The target is the CbiX3 protein from Candidatus Methanoplasma termitum.

Target sequence: MKKGIMIIGHGSRYNYNKWVMEEQKKRLEGKGFRNVYIGFNETTYPLVEDVLEDMVKDGIDHVVAIPFFIACGLHIMRDIPEKLGMPHGANKASVKKKGKNIFIELW

Starting minibinder, our first baseline: MTEKEKEIKKELKKLMKKADDELIELISEAMSNPDYRSPLVELNKNIYRKVADADDEEAVKLFKEYIKEFEELMAQ

Computed backbone of the complex, before any changes:
């Protein structure tokens, strides 16, 4: 089992949320985490769907997905499972991506 | 927007920023601790569920409770 962390922002036309999420990634790396990825729910690249593909290509088979409050806002939290390929309202699921099963926890 | 609404949004942003700072500590503790189903992770899952349908005024109350509970758990 190889764990990765995906931190999630909402995305916007302006780069504010991208800078916020890059700062959070740096903070996690400063604590010793190595497999930290940034994904966005919409608008801002890379999208969470595409980041899952990258994580699978890097050998990650267990994803801890974590939305950050400032970058996500409040009302898009319900949309995140669908974007990750999970059942609506799910906090955890096994999802098939690029022919491989990955386990996703949404914290 | 009224002045009251502006003050509520300002307080909400402040609380959300503080919650994100605590989320960094939550990740560090939960991922490093052998007991990975810690109360911190459950607290975090509950706040996401609660705020999804909250208006700003309710969200302020929810984040205040979240931050208090987080700090109490971390003090143990």
């Amino acid at each position: 089992m190889k764990k990765g962390i995906m931190i999630i922002g909402h995305g916007s036309r302006y780069n504010y949320n991208k800078w916020v999420m890059e700062e959070q990634k740096k903070r996690l790396e400063g604590k010793g985490f190595r497999n930290v990825y940034i994904g966005f729910n919409e608008t801002t690249y890379p999208l969470v769907e595409d980041v899952l593909e990258d994580m699978v290509k890097d050998g990650i088979d267990h994803v801890v997905a974590i939305p950050f409050f400032i970058a996500c806002g409040l009302h898009i939290m319900r949309d995140i499972p669908e974007k990750l390929g999970m059942p609506h309202g799910a906090n955890k699921a096994s999802v098939k991506k690029k022919g491989k099963n990955i386990f996703i926890e949404l914290w | 927007m009224t002045e009251k609404e502006k003050e509520i949004k300002k307080e909400l942003k402040k609380l959300m920023k503080k919650a994100d700072d605590e989320l960094i500590e939550l990740i560090s503790e939960a991922m490093s601790n052998p007991d990975y189903r810690s109360p911190l992770v459950e607290l975090n899952k509950n706040i996401y569920r609660k705020v999804a349908d909250a208006d700003d005024e309710e969200a302020v109350k929810l984040f205040k409770e979240y931050i208090k509970e987080f700090e109490e758990l971390m003090a143990q």

Every structure and binding change here is a computed prediction, not a measurement.

## Positions 17, 20 and 23

Does the K17I, D20M, L23I variant hold the target as well as the baseline? No, its predicted hold is far weaker, with no reliable placement. In binder helix 1, Lys17 touches target Ile70, Leu23 touches target Ile66 and Phe68, and Asp20 hydrogen-bonds to the target backbone at Phe69 and Ile70. Methionine probably cannot replace those bonds.

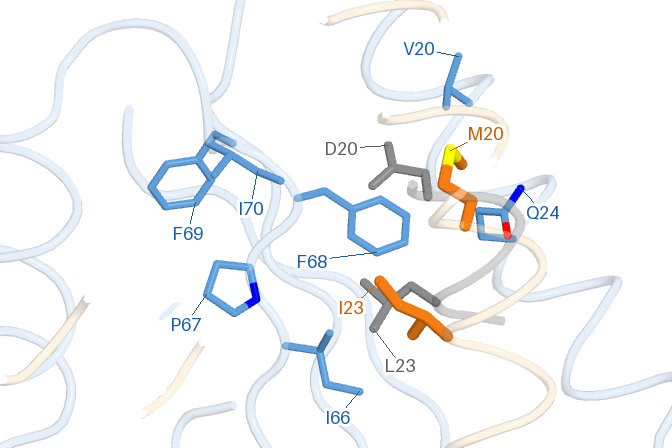
D20M and L23I near target Ile66, Phe68, Phe69 and Ile70, with old side chains gray, new ones orange and target residues blue. In every panel, a dashed line is a polar contact in that particular model; the description keeps to bonds found in a majority of the models.

## Positions 28 and 47

Would swapping to S28K, I47Y improve binding? No, a large setback is predicted, with no dependable pose. Binder Ser28 meets target Lys31, which might repel another lysine. Tyrosine might also crowd target Phe69, where Ile47 of binder helix 2 rests.

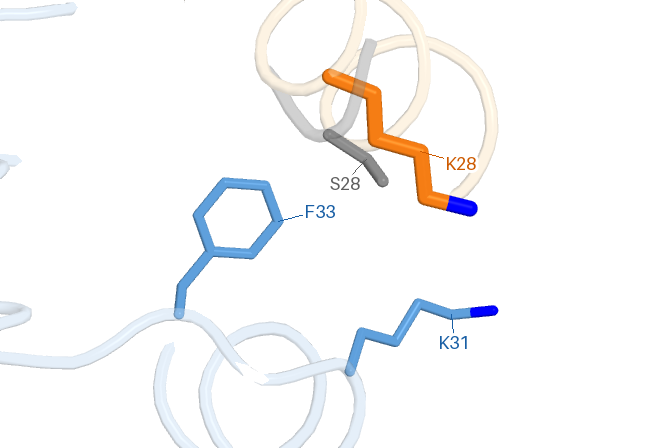
S28K beside target Lys31 and Phe33.

## Positions 28, 41 and 54

If the baseline acquires S28F, V41K and A54E, which way does binding move? Downward, the prediction says, and the placement becomes uncertain. Binder Val41 lies against target Trp107, a greasy contact that lysine may serve poorly. Phenylalanine adds bulk near target Lys31, while Ala54, in a binder loop, has no steady contact to lose.

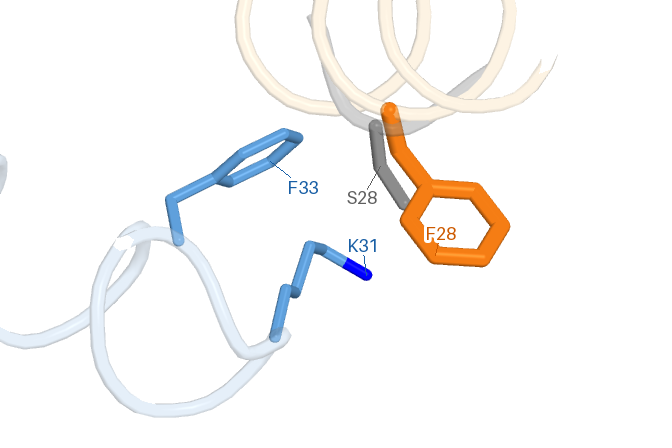
S28F with target Lys31 and Phe33.

## Positions 20, 48 and 52

Would D20F, Y48D, A52Y bind more weakly or more strongly? Far more weakly, we expect, and no clear pose emerges. Besides losing Asp20, the binder gives up Tyr48, which bonds to the target's Pro67 backbone and contacts Phe69, Met77 and Trp107. Aspartate seems ill suited to such nonpolar company. Binder Ala52 only grazes the target.

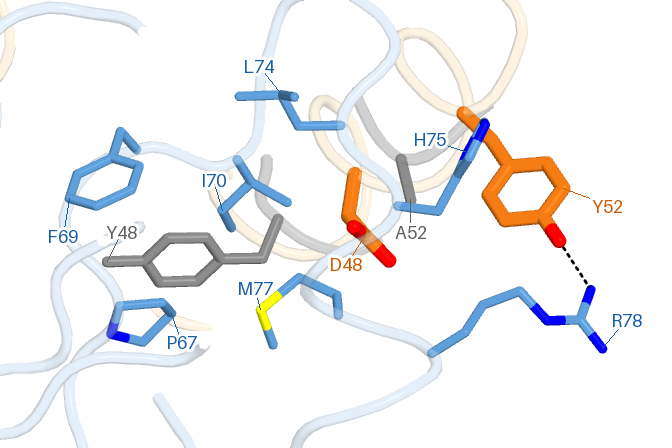
Y48D and A52Y near target Pro67, Phe69, Leu74, Met77 and Arg78.

## Positions 20, 44 and 45

Does D20K, N44Y, K45W keep its grip? No, the modelled grip is much weaker and the pose unresolved. Lysine cannot accept hydrogen bonds as binder Asp20 can. Binder Asn44 and Lys45 both lie by target Trp107, where two large rings may not fit.

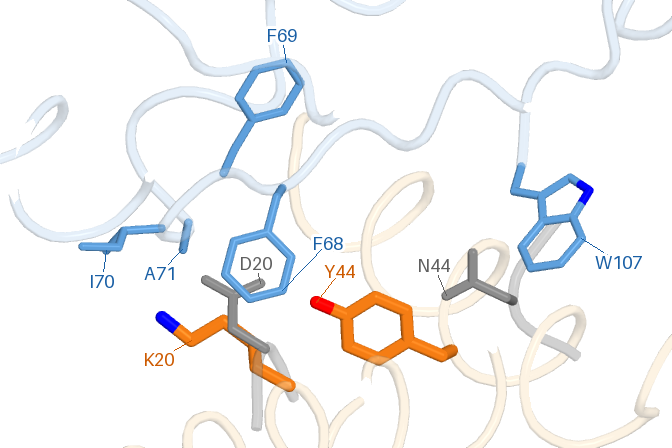
D20K and N44Y near target Phe69, Ile70 and Trp107.

## Positions 31, 45 and 63

Would M31W, K45E, F63W be an improvement? No, it is a predicted setback, without a trustworthy placement. Flexible binder Met31 fits among target Ile5, Phe33, Val64 and Trp107, and Phe63 of binder helix 3 meets target Phe69 and Leu74. Rigid tryptophans may crowd either site, though the charge reversal by target Trp107 could also matter.

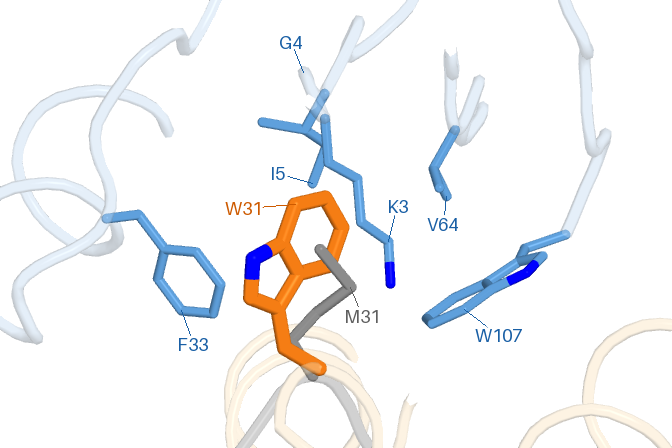
M31W among target Ile5, Phe33, Val64 and Trp107.

## Positions 16, 23 and 52

Where would M16F, L23V and A52I take binding? Sharply downward in the model, leaving no settled pose. Binder Met16 lies along target Phe69, Ile70, Gly73 and Leu74, a surface a stiff ring may follow less well. Valine shortens binder Leu23's reach toward target Phe68, and isoleucine enlarges a marginal position.

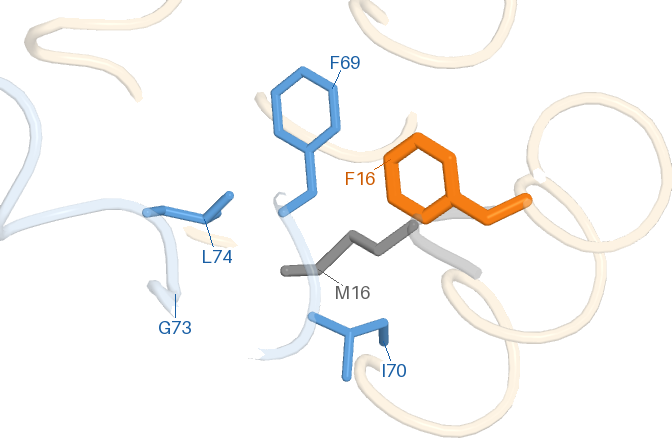
M16F, overlaid on the baseline pose, by target Phe69, Ile70, Gly73 and Leu74.

## Positions 24, 32 and 44

Is I24P, S32A, N44G weaker or stronger? Much weaker, by prediction, and its position is unclear. Binder Ile24 contacts target Arg27, Leu28, Lys31 and Phe68, whereas Ser32 and Asn44 contribute little. Proline may sacrifice that packing, and both proline and glycine can unsettle helices.

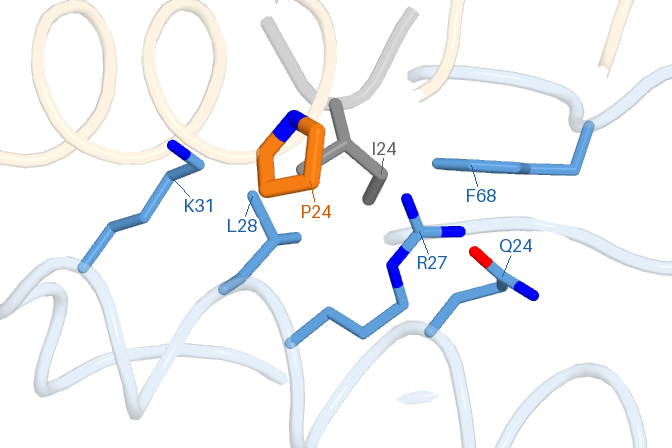
I24P, overlaid on the baseline pose, by target Arg27, Leu28, Lys31 and Phe68.

## Positions 23, 27 and 48

Does L23F, I27Y, Y48N hold on as well? No, far less well in the calculation, which finds no convincing pose. Binder Leu23 and Ile27 share target Ile66 and Phe68, and Ile27 also reaches target Leu28 and Phe33. Two rings may overfill this patch, while asparagine removes the ring facing target Pro67.

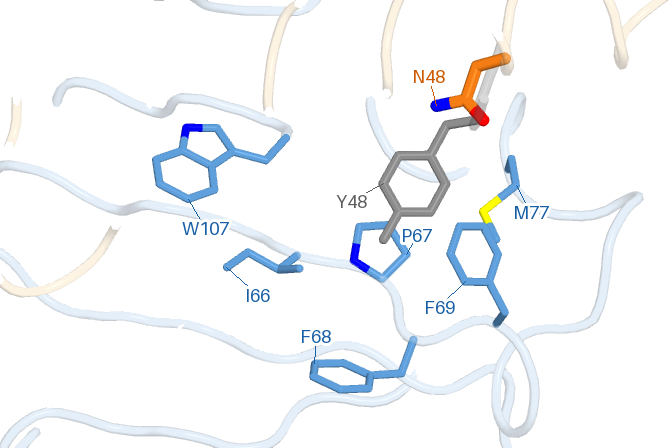
Y48N, overlaid on the baseline pose, near target Pro67, Phe69, Met77 and Trp107.

## Positions 25, 27 and 63

Would switching to E25L, I27A, F63H help? No, we expect a major setback, with the pose in doubt. Leucine cannot keep binder Glu25's salt bridge to target Lys31, alanine probably underfills binder Ile27's patch, and histidine brings polarity toward target Phe69.

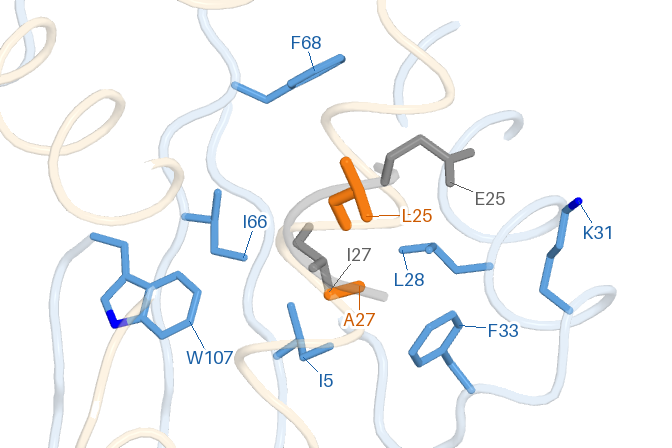
I27A and E25L near target Leu28, Lys31, Phe33 and Phe68.

## Positions 16 and 20

Suppose the baseline gains M16Y and D20M: which way does binding go? Steeply down, the model suggests, without a firm placement. Both binder positions face target Phe69 and Ile70, so added bulk and lost backbone bonds may disturb the same spot.

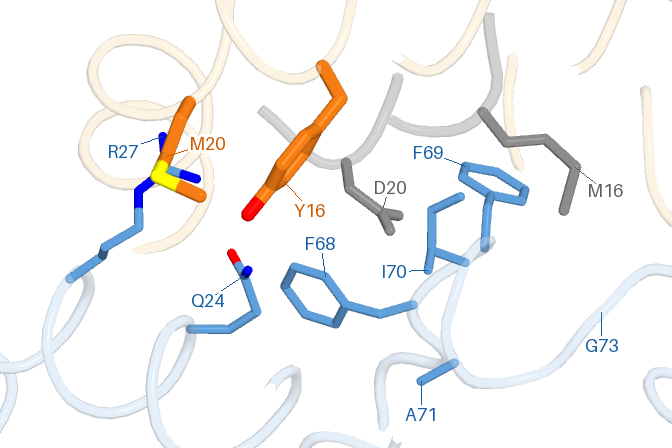
M16Y and D20M, overlaid on the baseline pose, near target Phe69, Ile70 and Gly73.

## Positions 13, 32 and 63

Would K13I, S32M, F63V bind more weakly or more strongly? Probably neither: the predictions are roughly equal, and the baseline stays. Binder Ile13 grazes target Ile70 as lysine did, and position 32 remains out of steady contact. Val63 loses target Phe69 and Leu74 while contacts around target Trp107 reshuffle, so a ring at binder position 63 seems dispensable here.

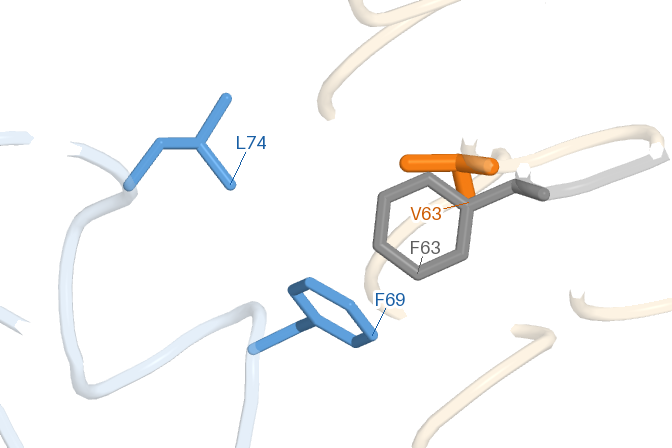
F63V beside target Phe69 and Leu74.

## Positions 20, 24 and 48

Does D20N, I24V, Y48F hold as well as before? No, the computed hold is far weaker, with no reliable pose. These changes look mild, yet the binder loses a charge by the target's Phe69 backbone, a carbon against target Leu28 and its neighbors, and a hydroxyl near target Pro67. We cannot separate their effects.

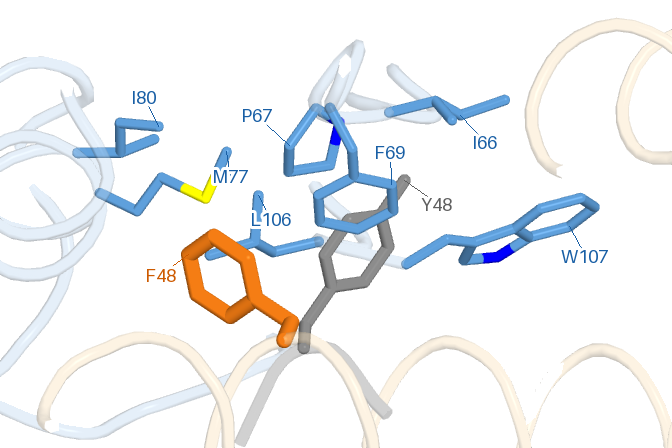
Y48F near target Pro67, Phe69, Met77 and Trp107.

## Positions 48 and 63

Would trading the baseline for Y48H, F63Y improve binding? Yes, an improvement is predicted, and this becomes the baseline. Binder His48 keeps target Pro67, Phe69 and Met77 but loses the backbone bond and Trp107. Binder Tyr63 retains target Phe69 and Leu74, and binder Leu23 newly reaches Phe69. These contacts do not readily explain the gain.

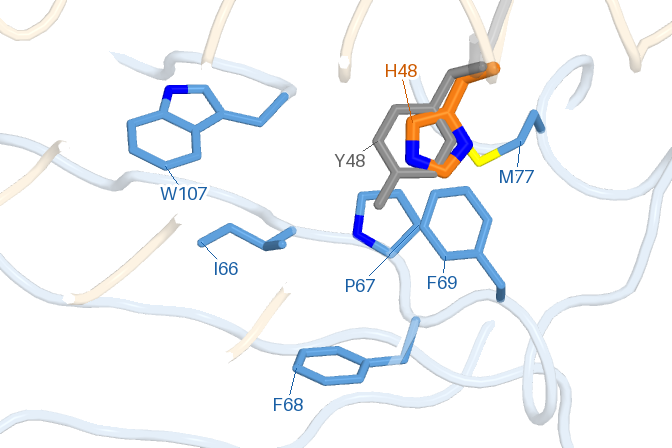
Y48H near target Pro67, Phe69, Met77 and Trp107.

## Positions 19 and 28

With A19Y and S28L added, where does binding head? Far downward in the prediction, so both are dropped. Binder Tyr19 still meets target Phe69, and Leu28 presses on target Lys31 and Phe33, which serine only brushed. Although His48 gains a bond to the target's Trp107 backbone, the binder loses its Lys31 salt bridge and the contacts of Met16 with target Gly73 and Leu23 with target Phe69. The added bulk may displace helix 1.

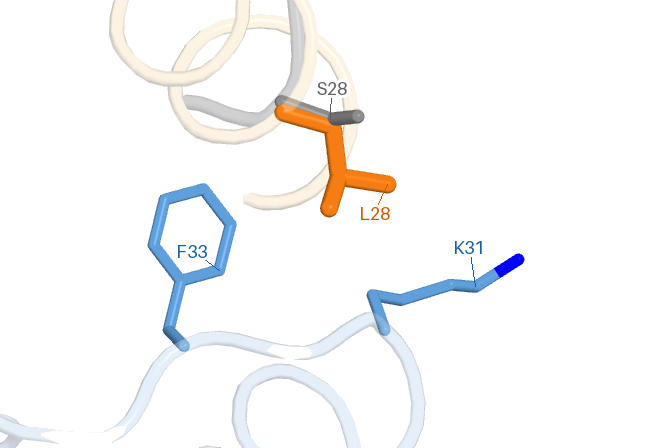
S28L beside target Lys31 and Phe33.

## Positions 25, 44 and 66

Is E25D, N44I, Y66T weaker or stronger? Stronger, we expect, and all three join the baseline. Binder Asp25 preserves the salt bridge to target Lys31. Ile44 settles against target Pro67 and Trp107, a nonpolar area that asparagine hardly engaged. That packing may outweigh binder Thr66's loss of target Phe69 and binder Lys17's new proximity to the like-charged target Arg27.

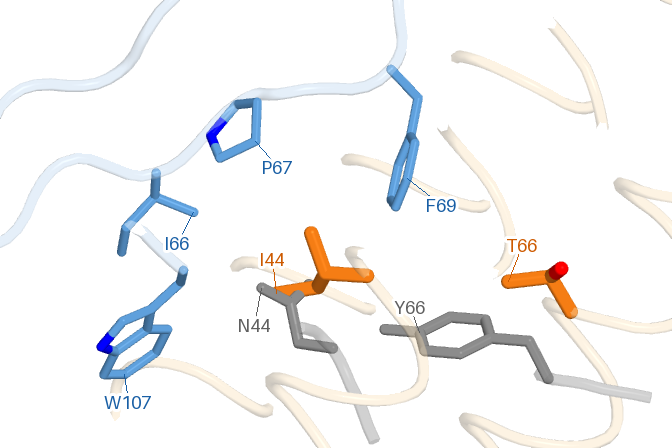
N44I and Y66T near target Ile66, Pro67, Phe69 and Trp107.

## Positions 13, 28 and 56

Does K13F, S28P, D56N hold on as well as the baseline? Yes, and far better by prediction, so all three are kept. Binder Phe13 meets target Tyr16 and Ile70, where lysine had no steady partner. Pro28 adds target Lys31 to serine's Phe33 contact, and Asn56 brushes target Leu74. Binder Asp20 also gains a hydrogen bond to target Gln24. The extra nonpolar packing plausibly helps, though no substitution is isolated.

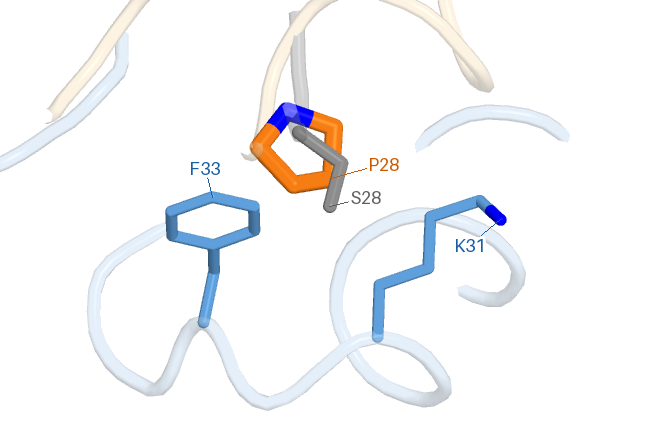
S28P beside target Lys31 and Phe33.

## What the predictions favor

The best design, with predicted binding far above the start and a confidently modelled interface, is: MTEKEKEIKKELFKLMKKADDELIDLIPEAMSNPDYRSPLVELIKNIHRKVADADNEEAVKLYKETIKEFEELMAQ

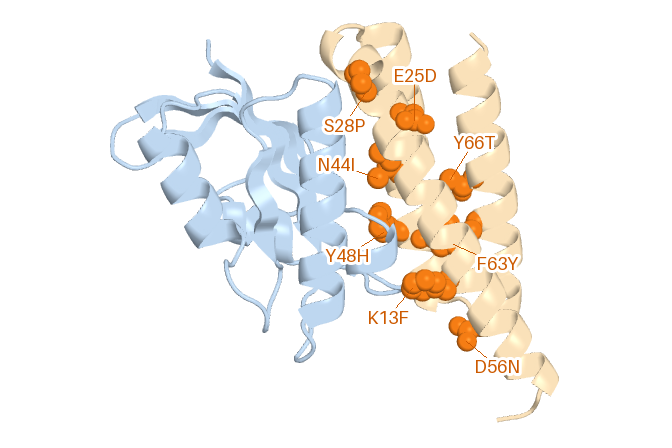
The final complex, with the target pale blue, the binder pale orange and side chains that differ from the start as orange spheres.

Because substitutions always come in groups, these preferences are inferences. The predictions favor nonpolar cover for target Phe68, Phe69, Ile70 and their neighbors, supplied by binder Met16, Leu23, Ile24, Ile27 and Ile47, with Phe13 extending it to target Tyr16. Around target Trp107, they favor binder Met31, Val41 and Ile44.

They also favor aspartate at binder position 20 for the target's backbone, and acids at 21 and 25 for target Arg27 and Lys31. Position 48 seems to suit a ring that can hydrogen-bond: in the final model, His48 bonds to the target's Pro67 backbone. Position 28 appears to prefer a compact side chain, such as serine or proline.

On this evidence, avoid replacing binder Asp20, resizing Leu23 or Ile27, putting proline at 24, or forcing rings into positions 16, 19 and 31.